Residue replacements in an antibody Fv against a PepSY domain-containing protein

Target, a PepSY domain-containing protein from Vibrionaceae: MLKKSVIYLAALLSIFSQNVLADNHQNGHELVQDIQTADTRIEIDEDQDEVYEAVKLGLIKPFSELYTTVAQDFNGRIIKVELEEDDDEWTYELKIVHNNNVLKVEYNAANLAITEIKGRDIRAALK

Starting Fv, numbered sequentially along each chain: VH: EVQLVESGGGLVQPGGSLRLSCAASEINDDSDLNRWVRQAPGKGLEWVSDILRGIIRTYADSVKGRFSISRDNSKNTMYLQMSDLRAEDTAVYYCARGKEQAPWGADVWGQGTTVTVSS VL: DIQMTQSPASLSASVGDRVTISCQASQDVRDQLNWYQHKPGRAPKLLIFDASNLYTGVPSRFSGSGSGTHFTLTISSLQPEDIATYYCLQDIIPPFTFGGGTKVEIK

Predicted structure:
Amino acid sequence: MLKKSVIYLAALLSIFSQNVLADNHQNGHELVQDIQTADTRIEIDEDQDEVYEAVKLGLIKPFSELYTTVAQDFNGRIIKVELEEDDDEWTYELKIVHNNNVLKVEYNAANLAITEIKGRDIRAALK
Amino acid sequence: EVQLVESGGGLVQPGGSLRLSCAASEINDDSDLNRWVRQAPGKGLEWVSDILRGIIRTYADSVKGRFSISRDNSKNTMYLQMSDLRAEDTAVYYCARGKEQAPWGADVWGQGTTVTVSS
Amino acid sequence: DIQMTQSPASLSASVGDRVTISCQASQDVRDQLNWYQHKPGRAPKLLIFDASNLYTGVPSRFSGSGSGTHFTLTISSLQPEDIATYYCLQDIIPPFTFGGGTKVEIK
Repeated sequence: MLKKSVIYLAALLSIFSQNVLADNHQNGHELVQDIQTADTRIEIDEDQDEVYEAVKLGLIKPFSELYTTVAQDFNGRIIKVELEEDDDEWTYELKIVHNNNVLKVEYNAANLAITEIKGRDIRAALK
Repeated sequence: EVQLVESGGGLVQPGGSLRLSCAASEINDDSDLNRWVRQAPGKGLEWVSDILRGIIRTYADSVKGRFSISRDNSKNTMYLQMSDLRAEDTAVYYCARGKEQAPWGADVWGQGTTVTVSS
Repeated sequence: DIQMTQSPASLSASVGDRVTISCQASQDVRDQLNWYQHKPGRAPKLLIFDASNLYTGVPSRFSGSGSGTHFTLTISSLQPEDIATYYCLQDIIPPFTFGGGTKVEIK
């Protein structure tokens, strides 16, 4: 409590004319990662500005929406999230663990539709 | 009880296209109508494609890139769009349903529709 | 892909005989192995799901056993209506794959 309160207070004191947490060099990687994802490997190869603009244009839904959608679609735990762009189309590639099986799952990043599932025992992992 | 009826088979030249339909008497959820299986003359059964939960598409390697599975829930109908057809695609095509109470191995089948690819 | 090998490819037996058909998977499929009966001109019929569970309406003379990579379908007392080709199917890893079939005939 107190140590975190001090941190928030310090950030507030520095923000009054500012967005110390919202750096204006367009931190797209931070914008898309709008929730904490402990124990998950994150890979975003595209640069900060490109990701930032894509999120603003609705071409990428952020992690909060992604994780909500995945929880509706799958049993198991996300262990890796990769965000990729190809031919102006953005894709999330996930690794999900269920019953000691690792599934590769791909989502269209704009509409969060599943586009691919690979792995063992897919039947048990789908909700 | 669910009944499945395939249609759209016929004679087609190599390189041609054909769309198969599978009409279901009812659909209770997105997993009810989800599978195409085929049997070439003198051969065994071959899984062709699934559409899982009505949206997730998987294909046998022999048809990937040429066949496309889809579903129209408003019509209780599943489709198999076949393109760049080859002689080895000649077969009876069955649609089938997998459901949680019945295994994904398909418990309800149509009677089949015949596709012949010939010069 | 998981390769499914059935044996024998064909067999002939008398009415009342016990018939056993084998299915071998190239990888562990746990219990996700199904058995189908297919008669010419008819739709395939599910007999056994998840290795050993008898599907609704299937006569009790049919049974399945096995796990992992080796599975069997047994007909305890062969009847004339059991003339068909029998297939195993794994549904653990796409592409799902059938065995090559076992043709069963009456002597």

All structures, and all gains and losses in binding, were computed rather than measured.

1. The first candidate changed heavy Pro103 to Leu, at a CDR-H3 position with no lasting target contact. With this replacement in place, predicted binding was weaker than for the starting design, which remained the current lead. The variant could not be placed reliably on the target, and the contacts offered no explanation.

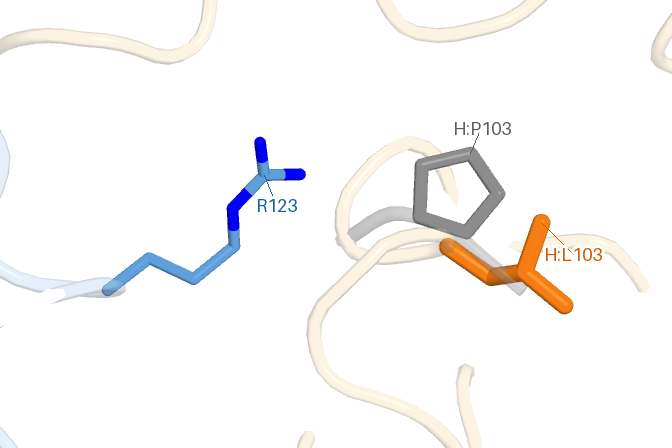
Heavy Pro103 to Leu is overlaid on the earlier pose near target Arg123, with the old side chain gray, the new one orange and target residues blue. Only one of the repeated predictions is pictured each time, with dashes for its possible hydrogen bonds; the description keeps to bonds found in a majority of the models.

2. This candidate combined heavy Arg53 to Lys, light Ile92 to Lys and light Ile93 to Trp. Heavy Arg53 had rested against target Leu126. Both CDR-L3 isoleucines had touched target Arg120, and light Ile92 had also packed and made a backbone hydrogen bond with target Asp121. The variant was expected to fall short of the current lead in binding. Its pose was uncertain, and no single replacement could be blamed.

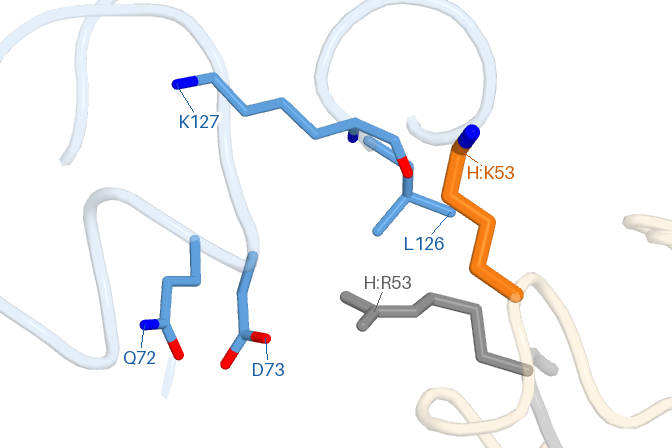
Heavy Arg53 to Lys is shown with target Gln72, Asp73, Leu126 and Lys127.

3. Heavy Thr58 to His altered a CDR-H2 residue that had made no consistent contact. The replacement was predicted to strengthen binding and entered the current lead. Heavy His58 hydrogen-bonded to the backbone of target Ile117, suggesting that the longer side chain reached a strand that threonine could not. Elsewhere, light Asp28 gained a salt bridge with target Arg120, while light Asp91 lost its bridge with target Arg123.

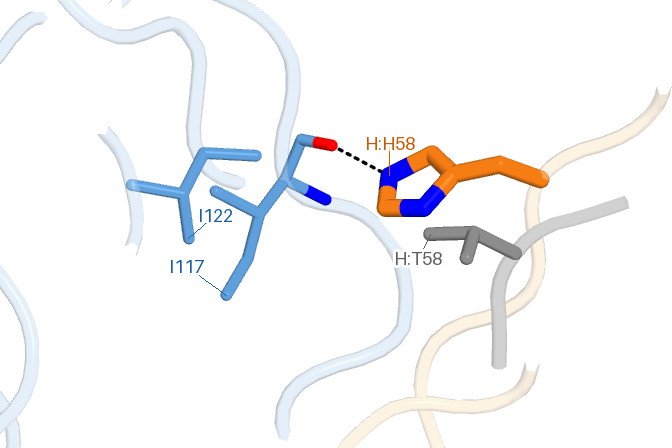
Heavy Thr58 to His is shown with target Ile117 and Ile122.

4. Heavy Ser31 to Lys, Arg53 to Gln and Pro103 to Leu came together. Only heavy Arg53 had engaged the target, lying against Leu126 and hydrogen-bonding to the Lys127 backbone. Against the current lead, the variant lost on predicted affinity. Heavy Gln53 only grazed target Ile114 and Leu126, and the other new residues formed no lasting contacts. The shorter reach of glutamine may have contributed.

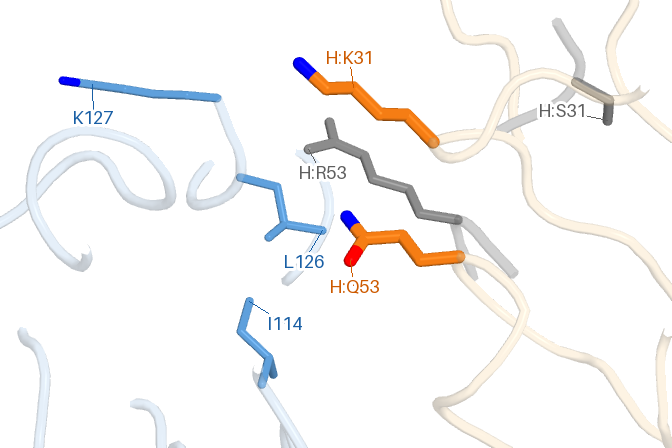
Heavy Arg53 to Gln and Ser31 to Lys are shown with target Ile114, Leu126 and Lys127.

5. Heavy Arg53 to Asp, made alone, changed the same partner of target Leu126 and Lys127. With aspartate in place, modelled binding was far weaker than for the current lead, and no dependable pose emerged. A short, acidic side chain probably could neither cover the leucine nor donate a hydrogen bond to the backbone at the end of the target chain.

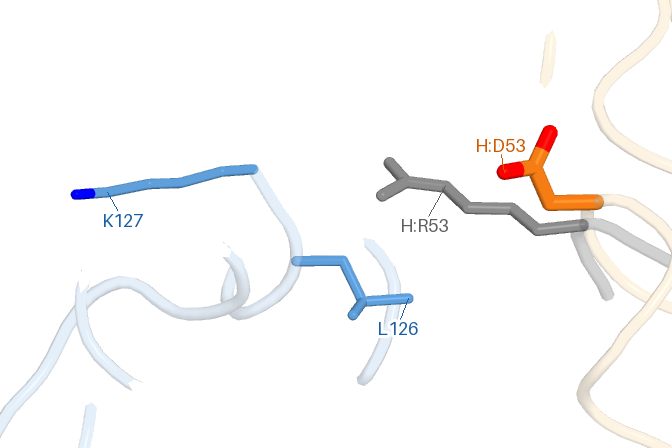
Heavy Arg53 to Asp is overlaid on the earlier pose with target Leu126 and Lys127.

6. The light chain received Arg30 to Gln, Asp50 to Ile and Ile93 to Leu. The old residues had, respectively, formed a salt bridge with target Asp121, formed another with target Arg123, and touched target Arg120. The variant was expected to fall far short of the current lead in binding. Its placement was unreliable; removing the charges that complemented this target loop and helix was a plausible cause.

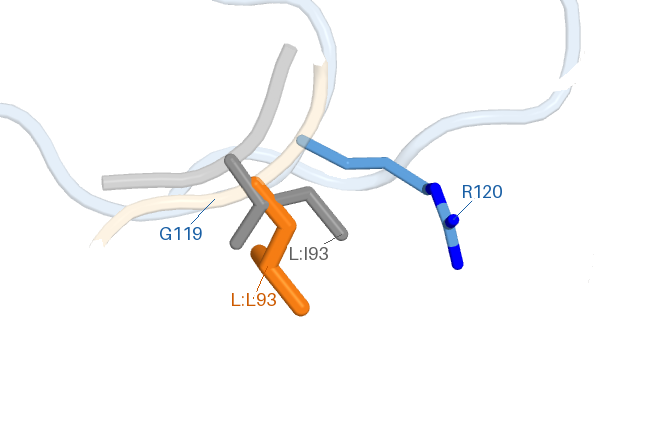
Light Ile93 to Leu is shown with target Gly119 and Arg120.

7. This candidate carried heavy Leu52 to Ile, Gly98 to Ser and Pro103 to Leu. Heavy Leu52 had packed against target Leu126, while the other two had no regular partner. The combination was predicted to strengthen binding, and all three replacements passed into the current lead. Heavy Ile52 only brushed target Leu126, and heavy Ser98 and Leu103 made no lasting contact, so the contacts did not explain the gain. Heavy Leu103 had been unfavorable alone, suggesting that its effect depended on context or was outweighed here.

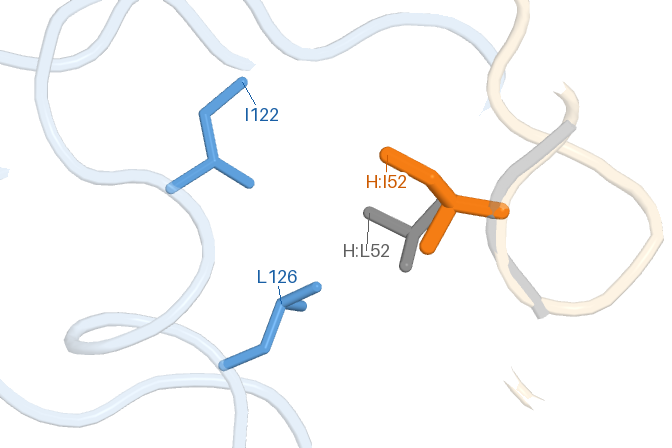
Heavy Leu52 to Ile is shown with target Ile122 and Leu126.

8. Heavy Ile56 to Arg and Gln101 to Arg were joined by light Ile92 to Leu. Heavy Ile56 had covered target Ile114 and Ile117, heavy Gln101 had grazed target Lys127, and light Ile92 had held target Arg120 and Asp121. Against the current lead, the variant lost heavily on predicted affinity. No trustworthy pose was found. Placing charge on a hydrophobic patch, and more positive charge beside a lysine, may each have been costly.

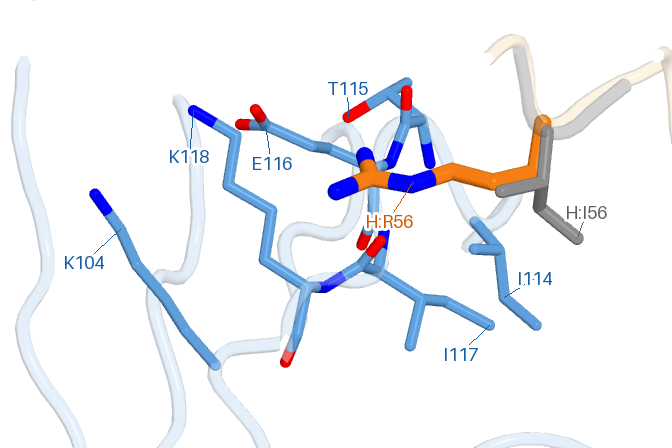
Heavy Ile56 to Arg is overlaid on the earlier pose with target Lys104 and Ile114 through Lys118.

9. Heavy Arg53 to Tyr accompanied light Arg30 to Asn and Pro94 to Tyr. Heavy Arg53 had contacted target Leu126 and Lys127, light Arg30 had paired with target Asp121, and light Pro94 had rested on target Ile122. With these replacements in place, computed binding was far weaker than for the current lead. The binding mode was uncertain, and the possible costs of added bulk and a missing salt bridge could not be separated.

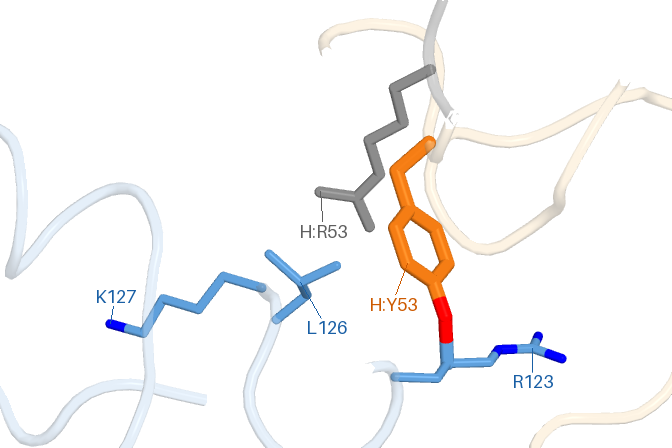
Heavy Arg53 to Tyr is shown with target Arg123, Leu126 and Lys127.

10. This candidate introduced light Arg30 to Gly, Gln32 to Arg and Ile93 to Glu. These positions had supplied, in order, the salt bridge to target Asp121, packing against target Arg123 and packing against target Arg120. The variant was expected to surpass the current lead in binding, and it took over with all three replacements. Light Arg32 assumed the bridge to target Asp121 and lay against target Arg123 despite their like charges. Light Gly30 scarcely touched target Arg120, while light Glu93 packed against target Gly119 and Arg120. Relocating the bridge probably made light Arg30 dispensable, and glutamate may have suited the basic surroundings, but no replacement was isolated.

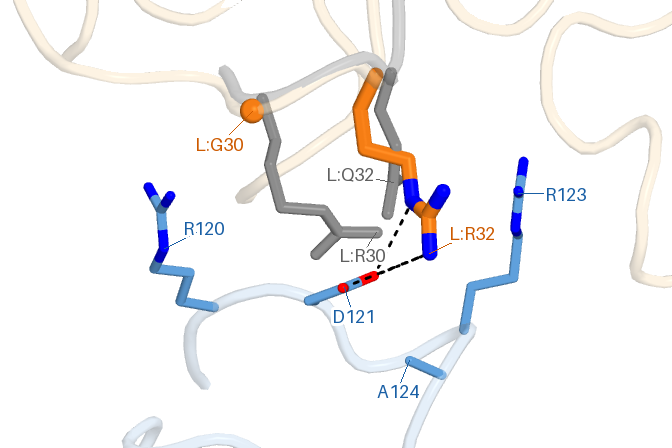
Light Gln32 to Arg and Arg30 to Gly are shown with target Arg120, Asp121, Arg123 and Ala124.

11. Heavy Ile52 to Leu, Arg53 to Gln and Lys99 to Ala were made together. Heavy Ile52 had brushed target Leu126, heavy Arg53 had engaged target Leu126 and Lys127, and heavy Lys99 had no consistent partner. The combination was predicted to weaken binding greatly relative to the current lead. The pose was poorly defined, and losing heavy Arg53 was again a likely contributor.

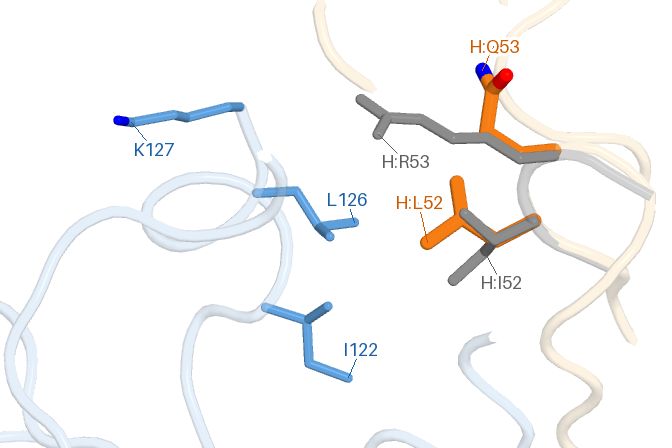
Heavy Arg53 to Gln and Ile52 to Leu are overlaid on the earlier pose with target Ile122, Leu126 and Lys127.

12. This candidate combined heavy Asn34 to Leu, Ile52 to Leu and Trp104 to Asp. Heavy Asn34 had no lasting contact, heavy Ile52 had grazed target Leu126, and heavy Trp104 had spanned target Ile122, Arg123 and Leu126. Against the current lead, the variant lost by a wide margin on predicted affinity. Heavy Asp104 hardly reached target Arg123, and heavy Leu34 remained unengaged. Target Arg123 lost its contacts with light Arg32 and Asp50, instead meeting heavy Leu33, Ser98 and Leu52, the last of which also packed against target Leu126. These new contacts apparently could not make up for the broad tryptophan ring and the light Asp50 salt bridge.

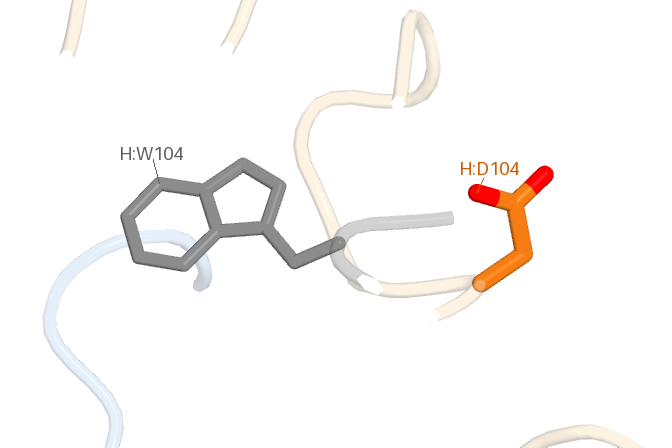
Heavy Trp104 to Asp is shown with the old binder overlaid on the new pose and no target residue close enough to draw.

13. Heavy Ile52 to Leu was paired with heavy Gly54 to Leu and Gln101 to Glu. Heavy Ile52 had skimmed target Leu126, heavy Gly54 had no regular partner, and heavy Gln101 had hydrogen-bonded to the backbone of target Arg123 and Leu126. With these replacements in place, predicted binding was weaker than for the current lead. Heavy Leu52 packed against target Leu126, but heavy Arg53 no longer did, and heavy Leu54 and Glu101 made no lasting contact. Glutamate lacks the amide hydrogens of glutamine, which probably explained the missing backbone bonds.

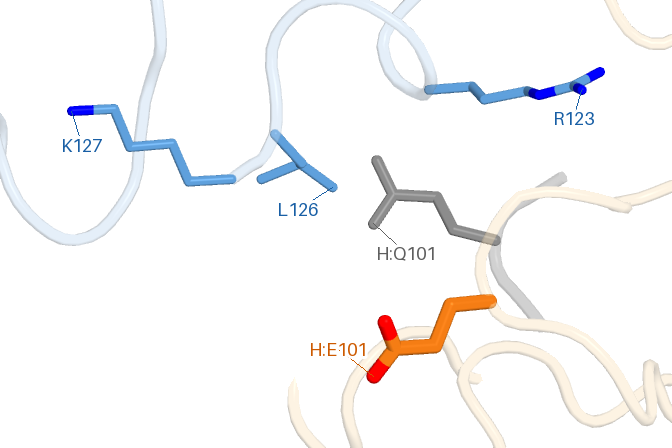
Heavy Gln101 to Glu is shown with target Arg123, Leu126 and Lys127.

14. Light Arg32 to Trp changed only the residue that had bridged to target Asp121 and lain beside target Arg123. The variant was expected to fall well below the current lead in binding, and it could not be positioned reliably. With glycine at light position 30, the neutral, bulky ring probably left target Asp121 without a charged partner.

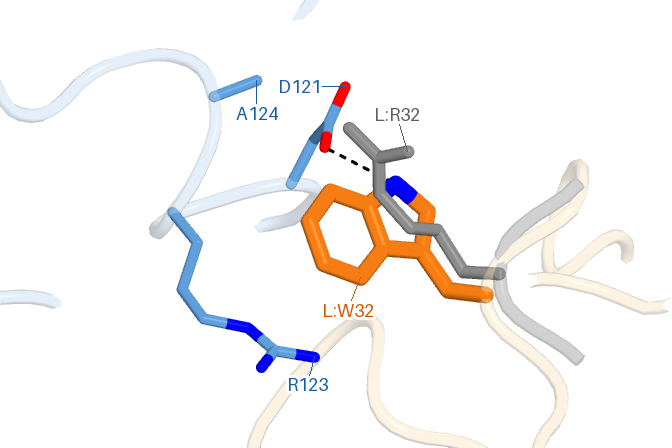
Light Arg32 to Trp is shown with target Asp121, Arg123 and Ala124.

15. Heavy His58 to Val came with light Ile92 to Asp and Pro94 to Phe. Heavy His58 had bonded to the target Ile117 backbone, light Ile92 had held target Arg120 and Asp121, and light Pro94 had touched target Ile122. The combination was predicted to weaken binding greatly relative to the current lead. Light Asp92 gained a salt bridge with target Arg120 and hydrogen-bonded to the backbone of target Asp121 and Ile122, but sat near the like charge of Asp121. Light Phe94 packed against target Ile117 and Ile122, light Phe96 against target Ile122, and heavy Arg53 against target Lys127. Heavy Val58 only grazed target Ile117, heavy Ile56 lost that residue, and light Glu93 lost target Arg120. Repulsion and the lost contacts, including the histidine hydrogen bond, may have outweighed the additions.

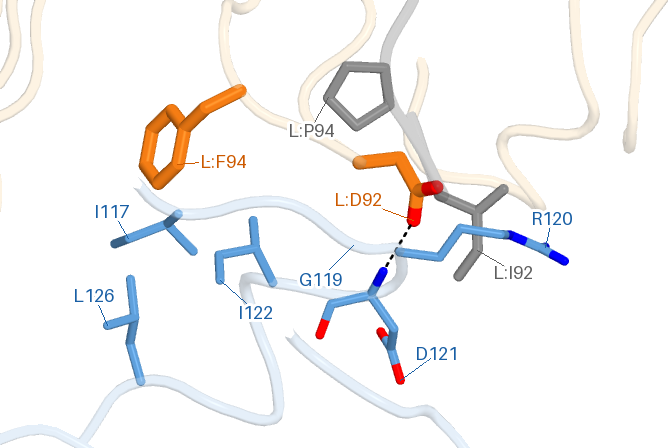
Light Ile92 to Asp and Pro94 to Phe are shown with target Ile117, Gly119, Arg120, Asp121, Ile122 and Leu126.

Candidate 10 was the best overall, with a confidently modelled interface and far better predicted binding than the start. It carried heavy Leu52 to Ile, Thr58 to His, Gly98 to Ser and Pro103 to Leu, and light Arg30 to Gly, Gln32 to Arg and Ile93 to Glu.

Final Fv: VH: EVQLVESGGGLVQPGGSLRLSCAASEINDDSDLNRWVRQAPGKGLEWVSDIIRGIIRHYADSVKGRFSISRDNSKNTMYLQMSDLRAEDTAVYYCARSKEQALWGADVWGQGTTVTVSS VL: DIQMTQSPASLSASVGDRVTISCQASQDVGDRLNWYQHKPGRAPKLLIFDASNLYTGVPSRFSGSGSGTHFTLTISSLQPEDIATYYCLQDIEPPFTFGGGTKVEIK

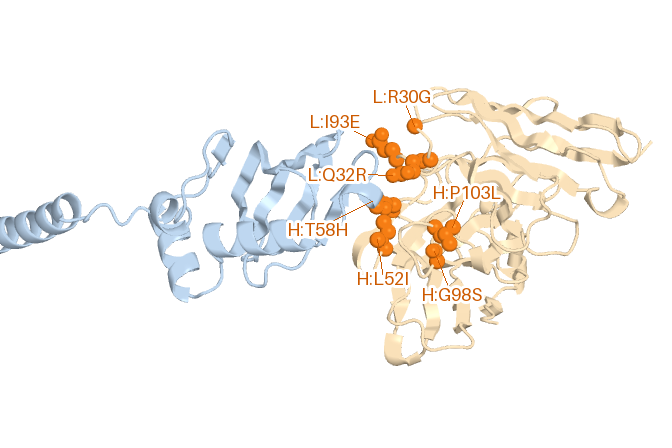
The final complex is shown with the target pale blue, the binder pale orange and side chains that differ from the start as orange spheres.

The predictions favored a binder that met the target's C-terminal segment with hydrophobic packing, complementary charge and backbone hydrogen bonds. Nonpolar cover came from heavy Ile56 over target Ile114 and Ile117, heavy Trp104 over target Ile122, Arg123 and Leu126, and light Pro94 over target Ile122. Acidic light Asp28 and Asp50 paired with target Arg120 and Arg123, and an arginine at light position 32 served target Asp121. The target backbone was held by the polar side chains of heavy Arg53, His58 and Gln101 and by the main chain of heavy Ala102 and light Asp28 and Ile92, with light Glu93 packed alongside.

Single replacements gave the clearest support to heavy His58, heavy Arg53 and light Arg32. Combined replacements argued, less directly, against putting charge at heavy positions 56, 101 or 104, removing light Asp50, replacing light Ile92 or enlarging light Pro94. Above all, the predictions disfavored shortening heavy Arg53 or leaving target Asp121 without a positive partner.